Designing a minibinder for a universal stress protein

The target is a universal stress protein from the Terrabacteria group.

Target sequence: MYKNILIAIPIGERGNDIFEAGLKLAKQNNARITLCHILSLQYIAPTYVNASVYMPQSVLYVNDRAEMEKLLNNYKKKASDAGINHIETVITASSTPSLAITEVVAPGYSCDLIVCGCSEKKGLMKFLGSTAAEITKSAHCDVWVVKNKNE

Starting binder: SFKELLEELKKMSPEELAKMLAEVNEKLVKGNRTLKNADLFLTLIMLYQEKKEKGENVEAVEEVMKTEDFQKIFKEIVEEAKRNQ

Predicted complex (target, then binder):
């Protein structure tokens, strides 16, 4: 019987399927939900503010963070409408998203299940898609991997 | 717990954030490159961006970010992340 379910939401369309799977399981278990996104780090040429200053944060995080915050808040509203009122959101940054989930966020929020996606690897998404295997390997609690539908 | 830490970090003023960013940067410069310190460094940068978007005065943080030590550490963390991904 799970008490606090971590739902790890990626960028893109897969987030909805993962959220719905985690929401259904939370309802069945009367569990709390921790909605999580780990901001991935990308090196992009700095926005120029001063010739001597490297300012990557405006490029690395601005659009992804604000968009993910809106998305997680929308999921939070959907969970509340479905009768789950004990739901928290967390957005943080890490160079190693799988370890941030298994070693930092899940323990720090007392989660006893991790719900995450499994994606086919293509381009930069391929670079991120191995995270589910690493989560499963390093998690200190149960892991539910929501499989892709073939696209 | 990380939850408690994050809640306390979000309460910091820009001046407190700048001080902590400088302290974590110093640890990283000295070679204390634990996952905890690297992730804390990135989390503090995320919080800086959050405060800036809300219109807070973040000049103190930006002065830390202009330093050669900060620029070096940030570049190294970005390059390491690229190699690991």
């Amino acid at each position: 019987m799970y008490k606090n379910i971590l739902i790890a939401i990626p960028i893109g369309e897969r987030g909805n399927d993962i959220f719905e799977a985690g929401l259904k399981l939370a309802k069945q278990n009367n569990a709390r939900i921790t909605l999580c996104h780990i901001l991935s780090l990308q090196y992009i040429a700095p926005t120029y503010v001063n010739a001597s200053v490297y300012m990557p944060q405006s490029v690395l995080y601005v659009n992804d963070r604000a968009e993910m915050e809106k998305l997680l808040n929308n999921y939070k509203k959907k969970a509340s409408d479905a009768g789950i009122n004990h739901i928290e959101t967390v957005i943080t940054a890490s160079s190693t998203p799988s370890l941030a989930i298994t070693e930092v966020v899940a323990p720090g929020y007392s989660c006893d299940l991790i719900v995450c996606g499994c994606s086919e690897k293509k381009g930069l998404m391929k670079f991120l898609g191995s995270t589910a295997a690493e989560i499963t390997k390093s998690a200190h609690c149960d892991v539910w991997v929501v499989k892709n539908k073939n696209e | 717990s990380f939850k408690e830490l994050l809640e306390e970090l979000k309460k910091m003023s820009p001046e407190e954030l700048a001080k902590m960013l400088a302290e974590v940067n110093e640890k990283l410069v000295k070679g204390n490159r634990t996952l905890k310190n690297a992730d804390l460094f990135l989390t503090l940068i995320m919080l800086y961006q959050e405060k800036k978007e809300k219109g807070e005065n973040v000049e103190a943080v930006e002065e830390v970010m202009k330093t050669e030590d900060f620029q070096k550490i940030f570049k190294e963390i970005v390059e390491e992340a690229k190699r690991n991904q």

All structures and binding changes here are computational predictions, not laboratory observations.

1. The starting binder is the first template, the design to beat. Its L35 rests against target L99, D39 hydrogen-bonds to target S94, and K66 grazes target V53. How should a variant with L35E, D39S and K66E compare? Prediction: Binding is likely impaired. No reliable binding arrangement emerges. A charge beside leucine or a shorter reach toward S94 could be responsible, but neither swap is isolated.

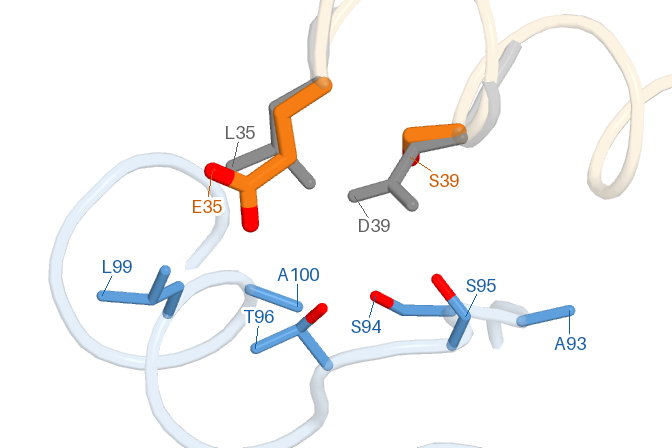
L35E and D39S overlaid on the template near target L99 and S94, with old side chains gray, new ones orange and target residues blue. The close-ups each come from a single predicted structure, whose polar contacts are dashed; the text goes by what most predictions agree on, which may be fewer bonds.

2. Binder L35 meets target L99, E50 forms a salt bridge with target R65, and F74 lies against target P56 and L60. If built, would a variant with L35Q, E50R and F74W beat the template? Prediction: Probably not; it would fall short. Its placement is uncertain. Facing R65 with another arginine may cause repulsion, though the other swaps could also hurt.

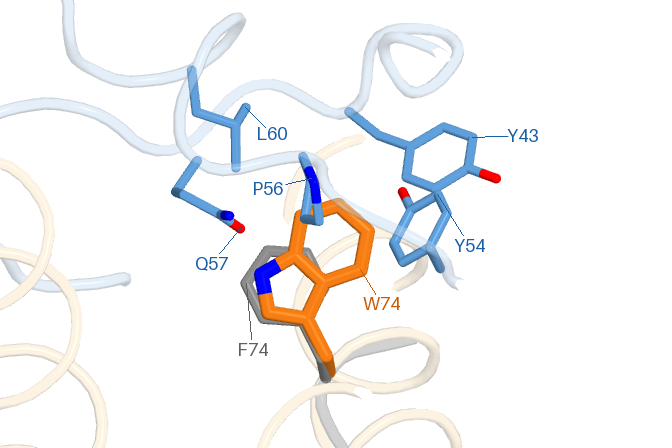
F74W overlaid on the template near target P56 and L60.

3. Binder K3 pairs with target E88 and touches Y109, M46 contacts target L39, I91 and T92, and V78 meets target L41 and Y43. Do K3T, M46Q and V78L together improve binding, or are they a liability? Prediction: They are a liability. The complex is poorly defined. Removing a charge pair and making a greasy contact polar are both plausible causes.

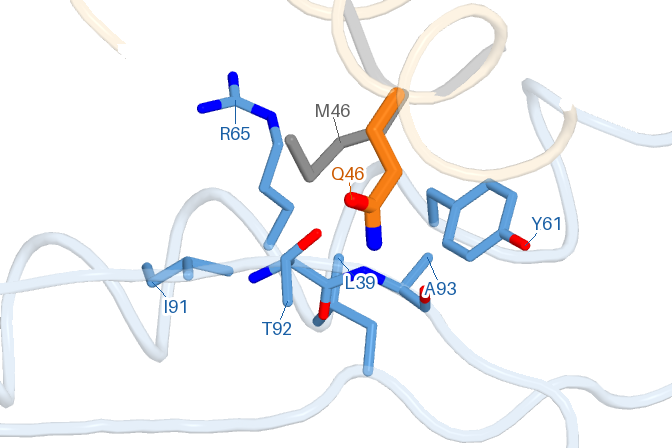
M46Q overlaid on the template near target L39, I91 and T92.

4. Binder K66 only brushes target V53. Would the K66Y variant be preferred for engaging the target? Prediction: No, the template binds better. The variant finds no convincing position, which so faint an original contact does not explain.

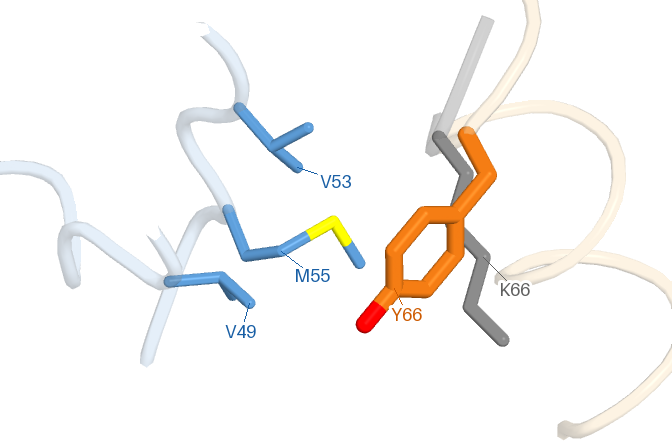
K66Y with target V49, V53 and M55.

5. Binder S1 touches target G108, M65 lies against target Q57, and Q85 skims target L41 and P97. With S1I, M65Q and Q85M, is binding tighter or looser? Prediction: Looser than the template's. No dependable complex results, and the cost cannot be assigned to one swap.

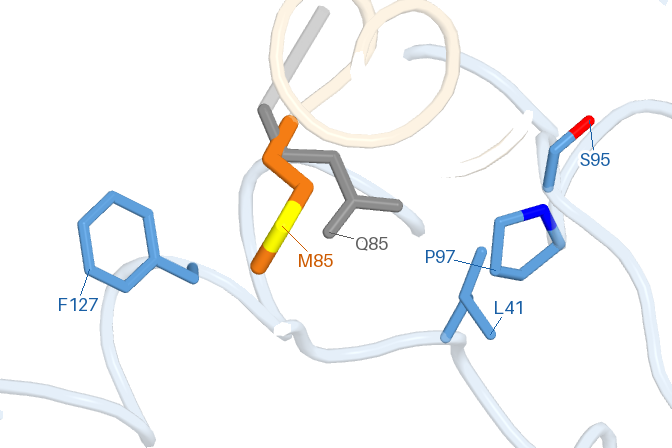
Q85M with target L41, S95 and P97.

6. Binder D39 sits against target S94 and hydrogen-bonds to it. What is the expected outcome of D39E? Prediction: Binding is likely impaired. The binder's placement becomes doubtful. Since the charge is unchanged, the site probably depends on aspartate's particular reach.

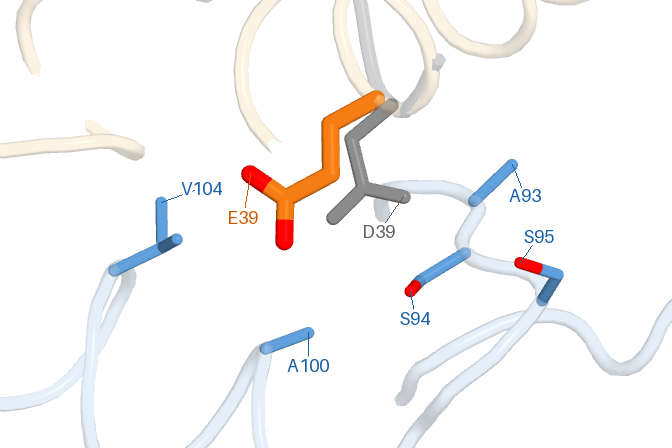
D39E overlaid on the template near target A93, S94 and S95.

7. Binder T43 hydrogen-bonds to target T92. Would a T43N variant beat the template? Prediction: Most likely, yes. N43 keeps that bond, settles against target A93 and hydrogen-bonds to its backbone. The longer amide seems to reach a partner that threonine misses, outweighing binder M46's lost contact with target I91 and T92. This variant becomes the template.

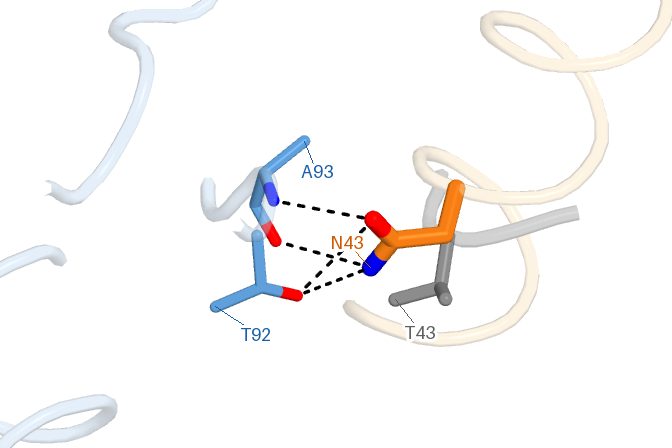
T43N with target T92 and A93.

8. Binder I77 lightly touches target L41 and S95. Does I77L help binding or hinder it? Prediction: Neither; it is neutral. L77 just grazes S95, suggesting that a similarly sized hydrophobic residue serves equally well here. The template keeps I77.

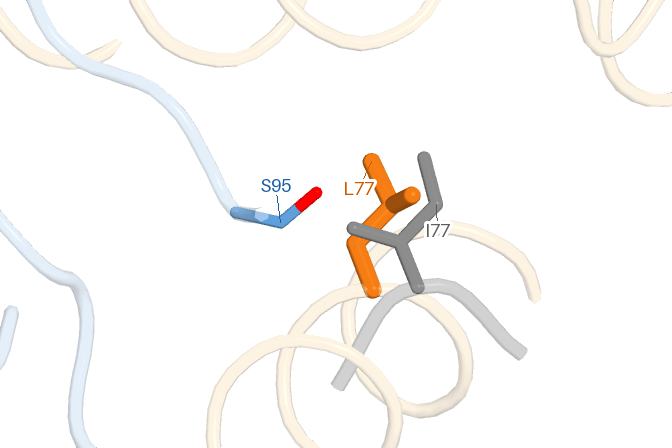
I77L with target S95.

9. Binder L35 now contacts target L99, E103 and V104, L42 meets target L41, S94 and S95, and Q49 rests on target Y61. Would a variant with L35V, L42R and Q49K be preferred? Prediction: No, the template binds better. No clear binding position emerges. A bulky, charged arginine may fit poorly at 42, but the other swaps cloud that inference.

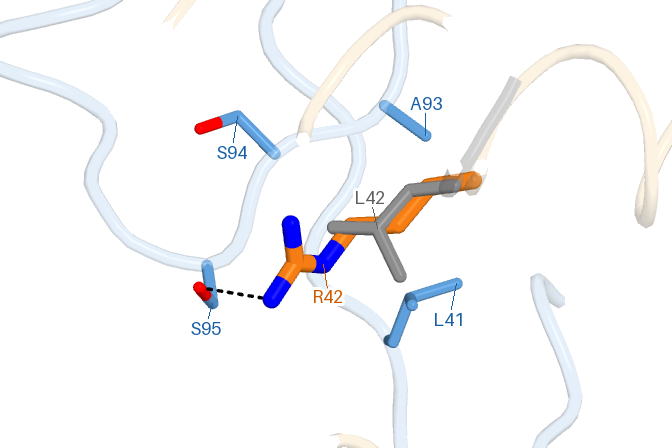
L42R with target L41, A93, S94 and S95.

10. Binder L42 lies against target L41, S94 and S95. Does the L42A variant bind more tightly or more loosely? Prediction: Neither; it binds about as well. A42 touches target L41 and A93, and binder I45 now reaches L41, perhaps compensating for the lost bulk. The template keeps L42.

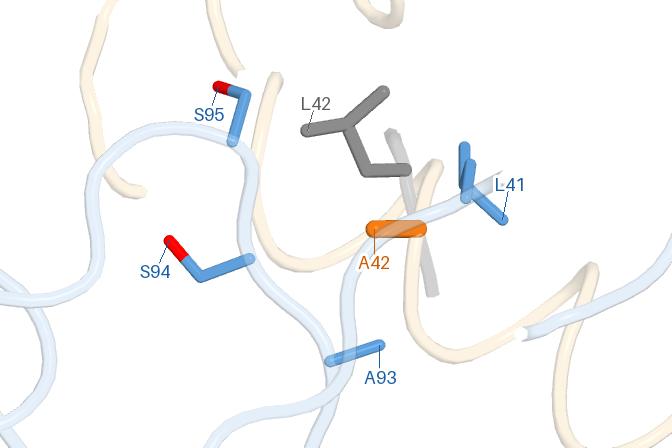
L42A with target L41, A93, S94 and S95.

11. Binder K82, in helix 5, has no lasting contact with the target. What should K82Q do? Prediction: Binding is likely improved. Q82 only brushes target L41, but the binder repositions and its D39 gains a hydrogen bond to the backbone of target S95. The benefit thus appears indirect. This variant becomes the template.

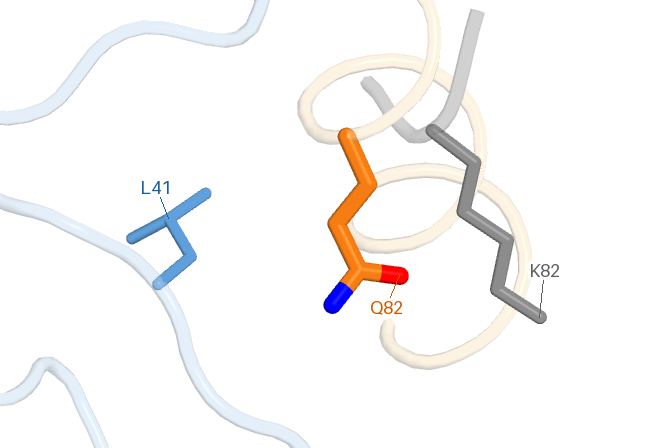
K82Q with target L41.

12. Binder I77 now just skims target S95. Would an I77A variant outdo the template? Prediction: Probably not; it would fall short. A77 grazes target L41 and S95, but the binder moves and its N84 loses its hydrogen bond and packing with target T96. As leucine is tolerated, bulk at 77 may help position helix 5.

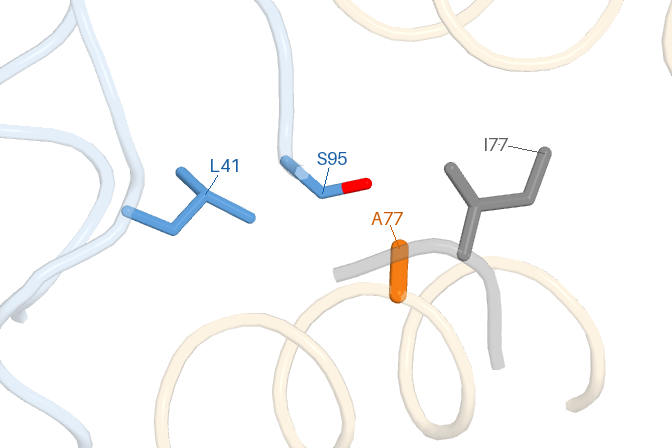
I77A with target L41 and S95.

13. Binder D39 hydrogen-bonds to target S94 and S95, N43 bonds to target T92 and the A93 backbone, and E53 has no persistent partner. Are D39L, N43D and E53Q together a help or a liability? Prediction: A liability. D43 retains the bonds, while the leucine at 39 trades hydrogen bonding for packing against target S94, A100 and V104. The binder shifts, gaining some contacts but losing others, including its N84 bond to target T96. Losing aspartate is a plausible cause, consistent with the earlier swaps at 39, though not isolated here.

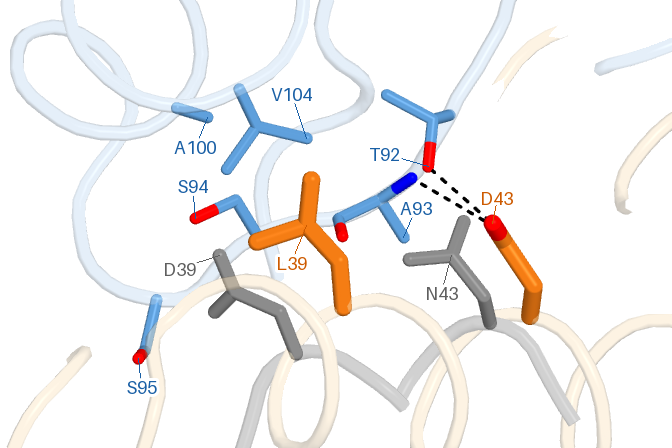
D39L and N43D with target T92, A93, S94, S95, A100 and V104.

14. Binder F2 nestles among target V90, T92, V104 and Y109. Would the F2W variant be preferred? Prediction: No, the template binds better. W2 retains only V104, although binder V78 picks up target Q42. The larger ring probably cannot seat itself in this mostly hydrophobic patch.

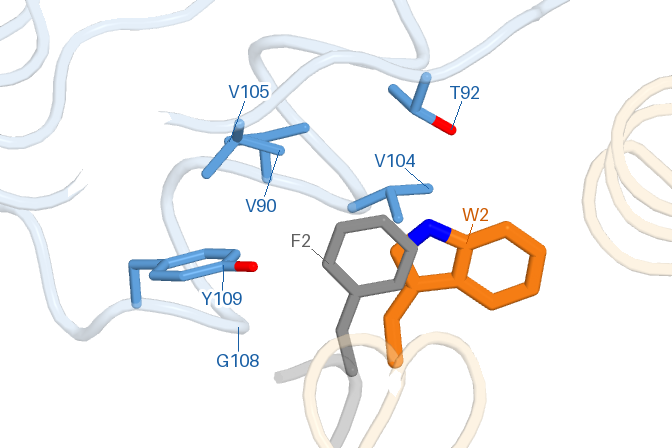
F2W with target V90, T92, V104 and Y109.

15. Binder F74 rests against target L60. Does F74M tighten or loosen binding? Prediction: It loosens it. M74 holds no consistent contact, the binder shifts, and its N84 stops packing against target T96. A flexible chain apparently anchors helix 5 less well than the phenyl ring.

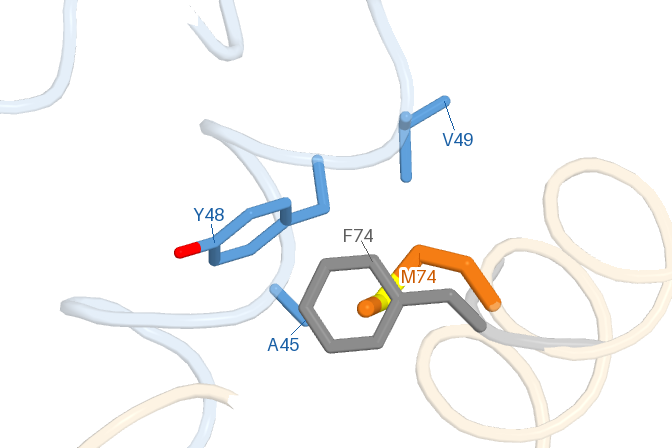
F74M near target A45, Y48 and V49, with the template overlaid on the variant's position.

16. Binder K3 forms a salt bridge with target E88 and lies along Y109. What outcome is expected from K3R? Prediction: Binding is likely impaired. R3 preserves both interactions but comes close to target R32, so repulsion between the positive charges is the probable cost.

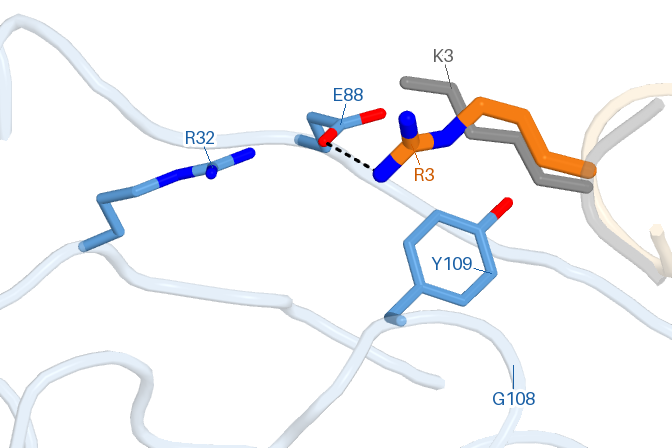
K3R with target R32, E88 and Y109.

17. Binder K36 and K72 make no lasting target contact, and A38 grazes target S95. Would a variant with K36A, A38K and K72R beat the template? Prediction: Most likely, yes. K38 lies against S95 and binder F74 regains target P56, while A36 and R72 still lack steady partners. Lysine's longer reach may contribute, but no swap can be credited alone. This variant becomes the template.

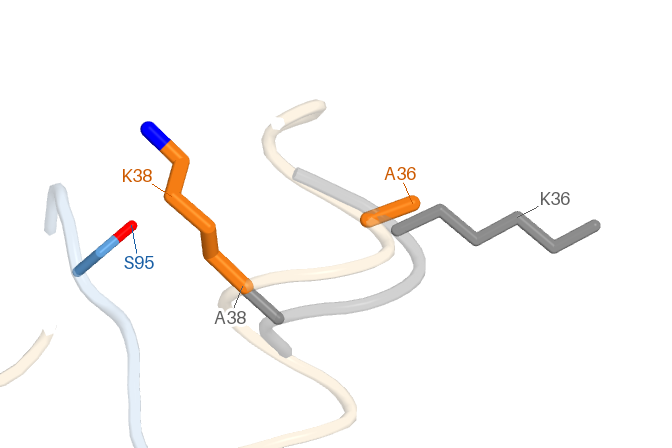
A38K and K36A with target S95.

The best design carries K36A, A38K, T43N, K72R and K82Q. It is predicted to bind far better than the starting binder, with a confidently modelled interface.

Final binder: SFKELLEELKKMSPEELAKMLAEVNEKLVKGNRTLANKDLFLNLIMLYQEKKEKGENVEAVEEVMKTEDFQRIFKEIVEEAQRNQ

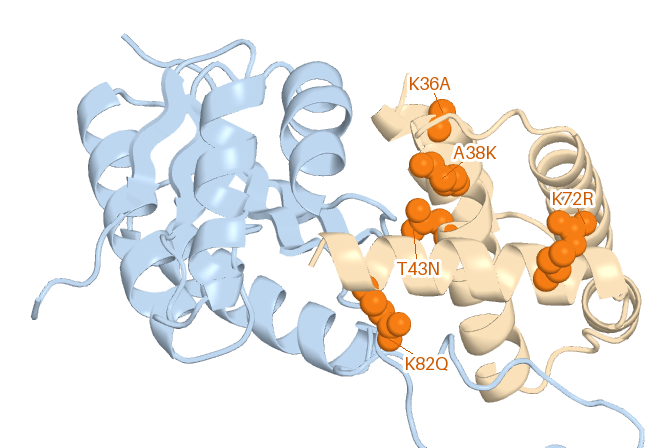
The final complex, with the target pale blue, the binder pale orange and side chains that differ from the start as orange spheres.

The predictions favor a binder that hydrogen-bonds along the target's T92 to T96 stretch. Aspartate at binder position 39 serves S94 and S95, asparagine at 43 serves T92 and the A93 backbone, and N84 engages the S95 backbone and T96. Binder K38 also rests against S95, and neutral glutamine is preferred to lysine at 82.

On either side, the predictions favor phenylalanine: at binder position 2 for target V90, T92, V104, V105 and Y109, and at 74 for target P56 and V59. Lysine at 3 suits target E88. Binder L35 on target L99, M46 on target L39, Y61 and R65, and E50 paired with R65 also belong to the modelled interface, though none is varied alone. Position 42 tolerates alanine, whereas 77 seems to need a larger hydrophobic side chain.

The swaps to avoid, by these predictions, are lengthening or otherwise replacing D39, tryptophan at 2, arginine at 3, tyrosine at 66, methionine at 74 and alanine at 77.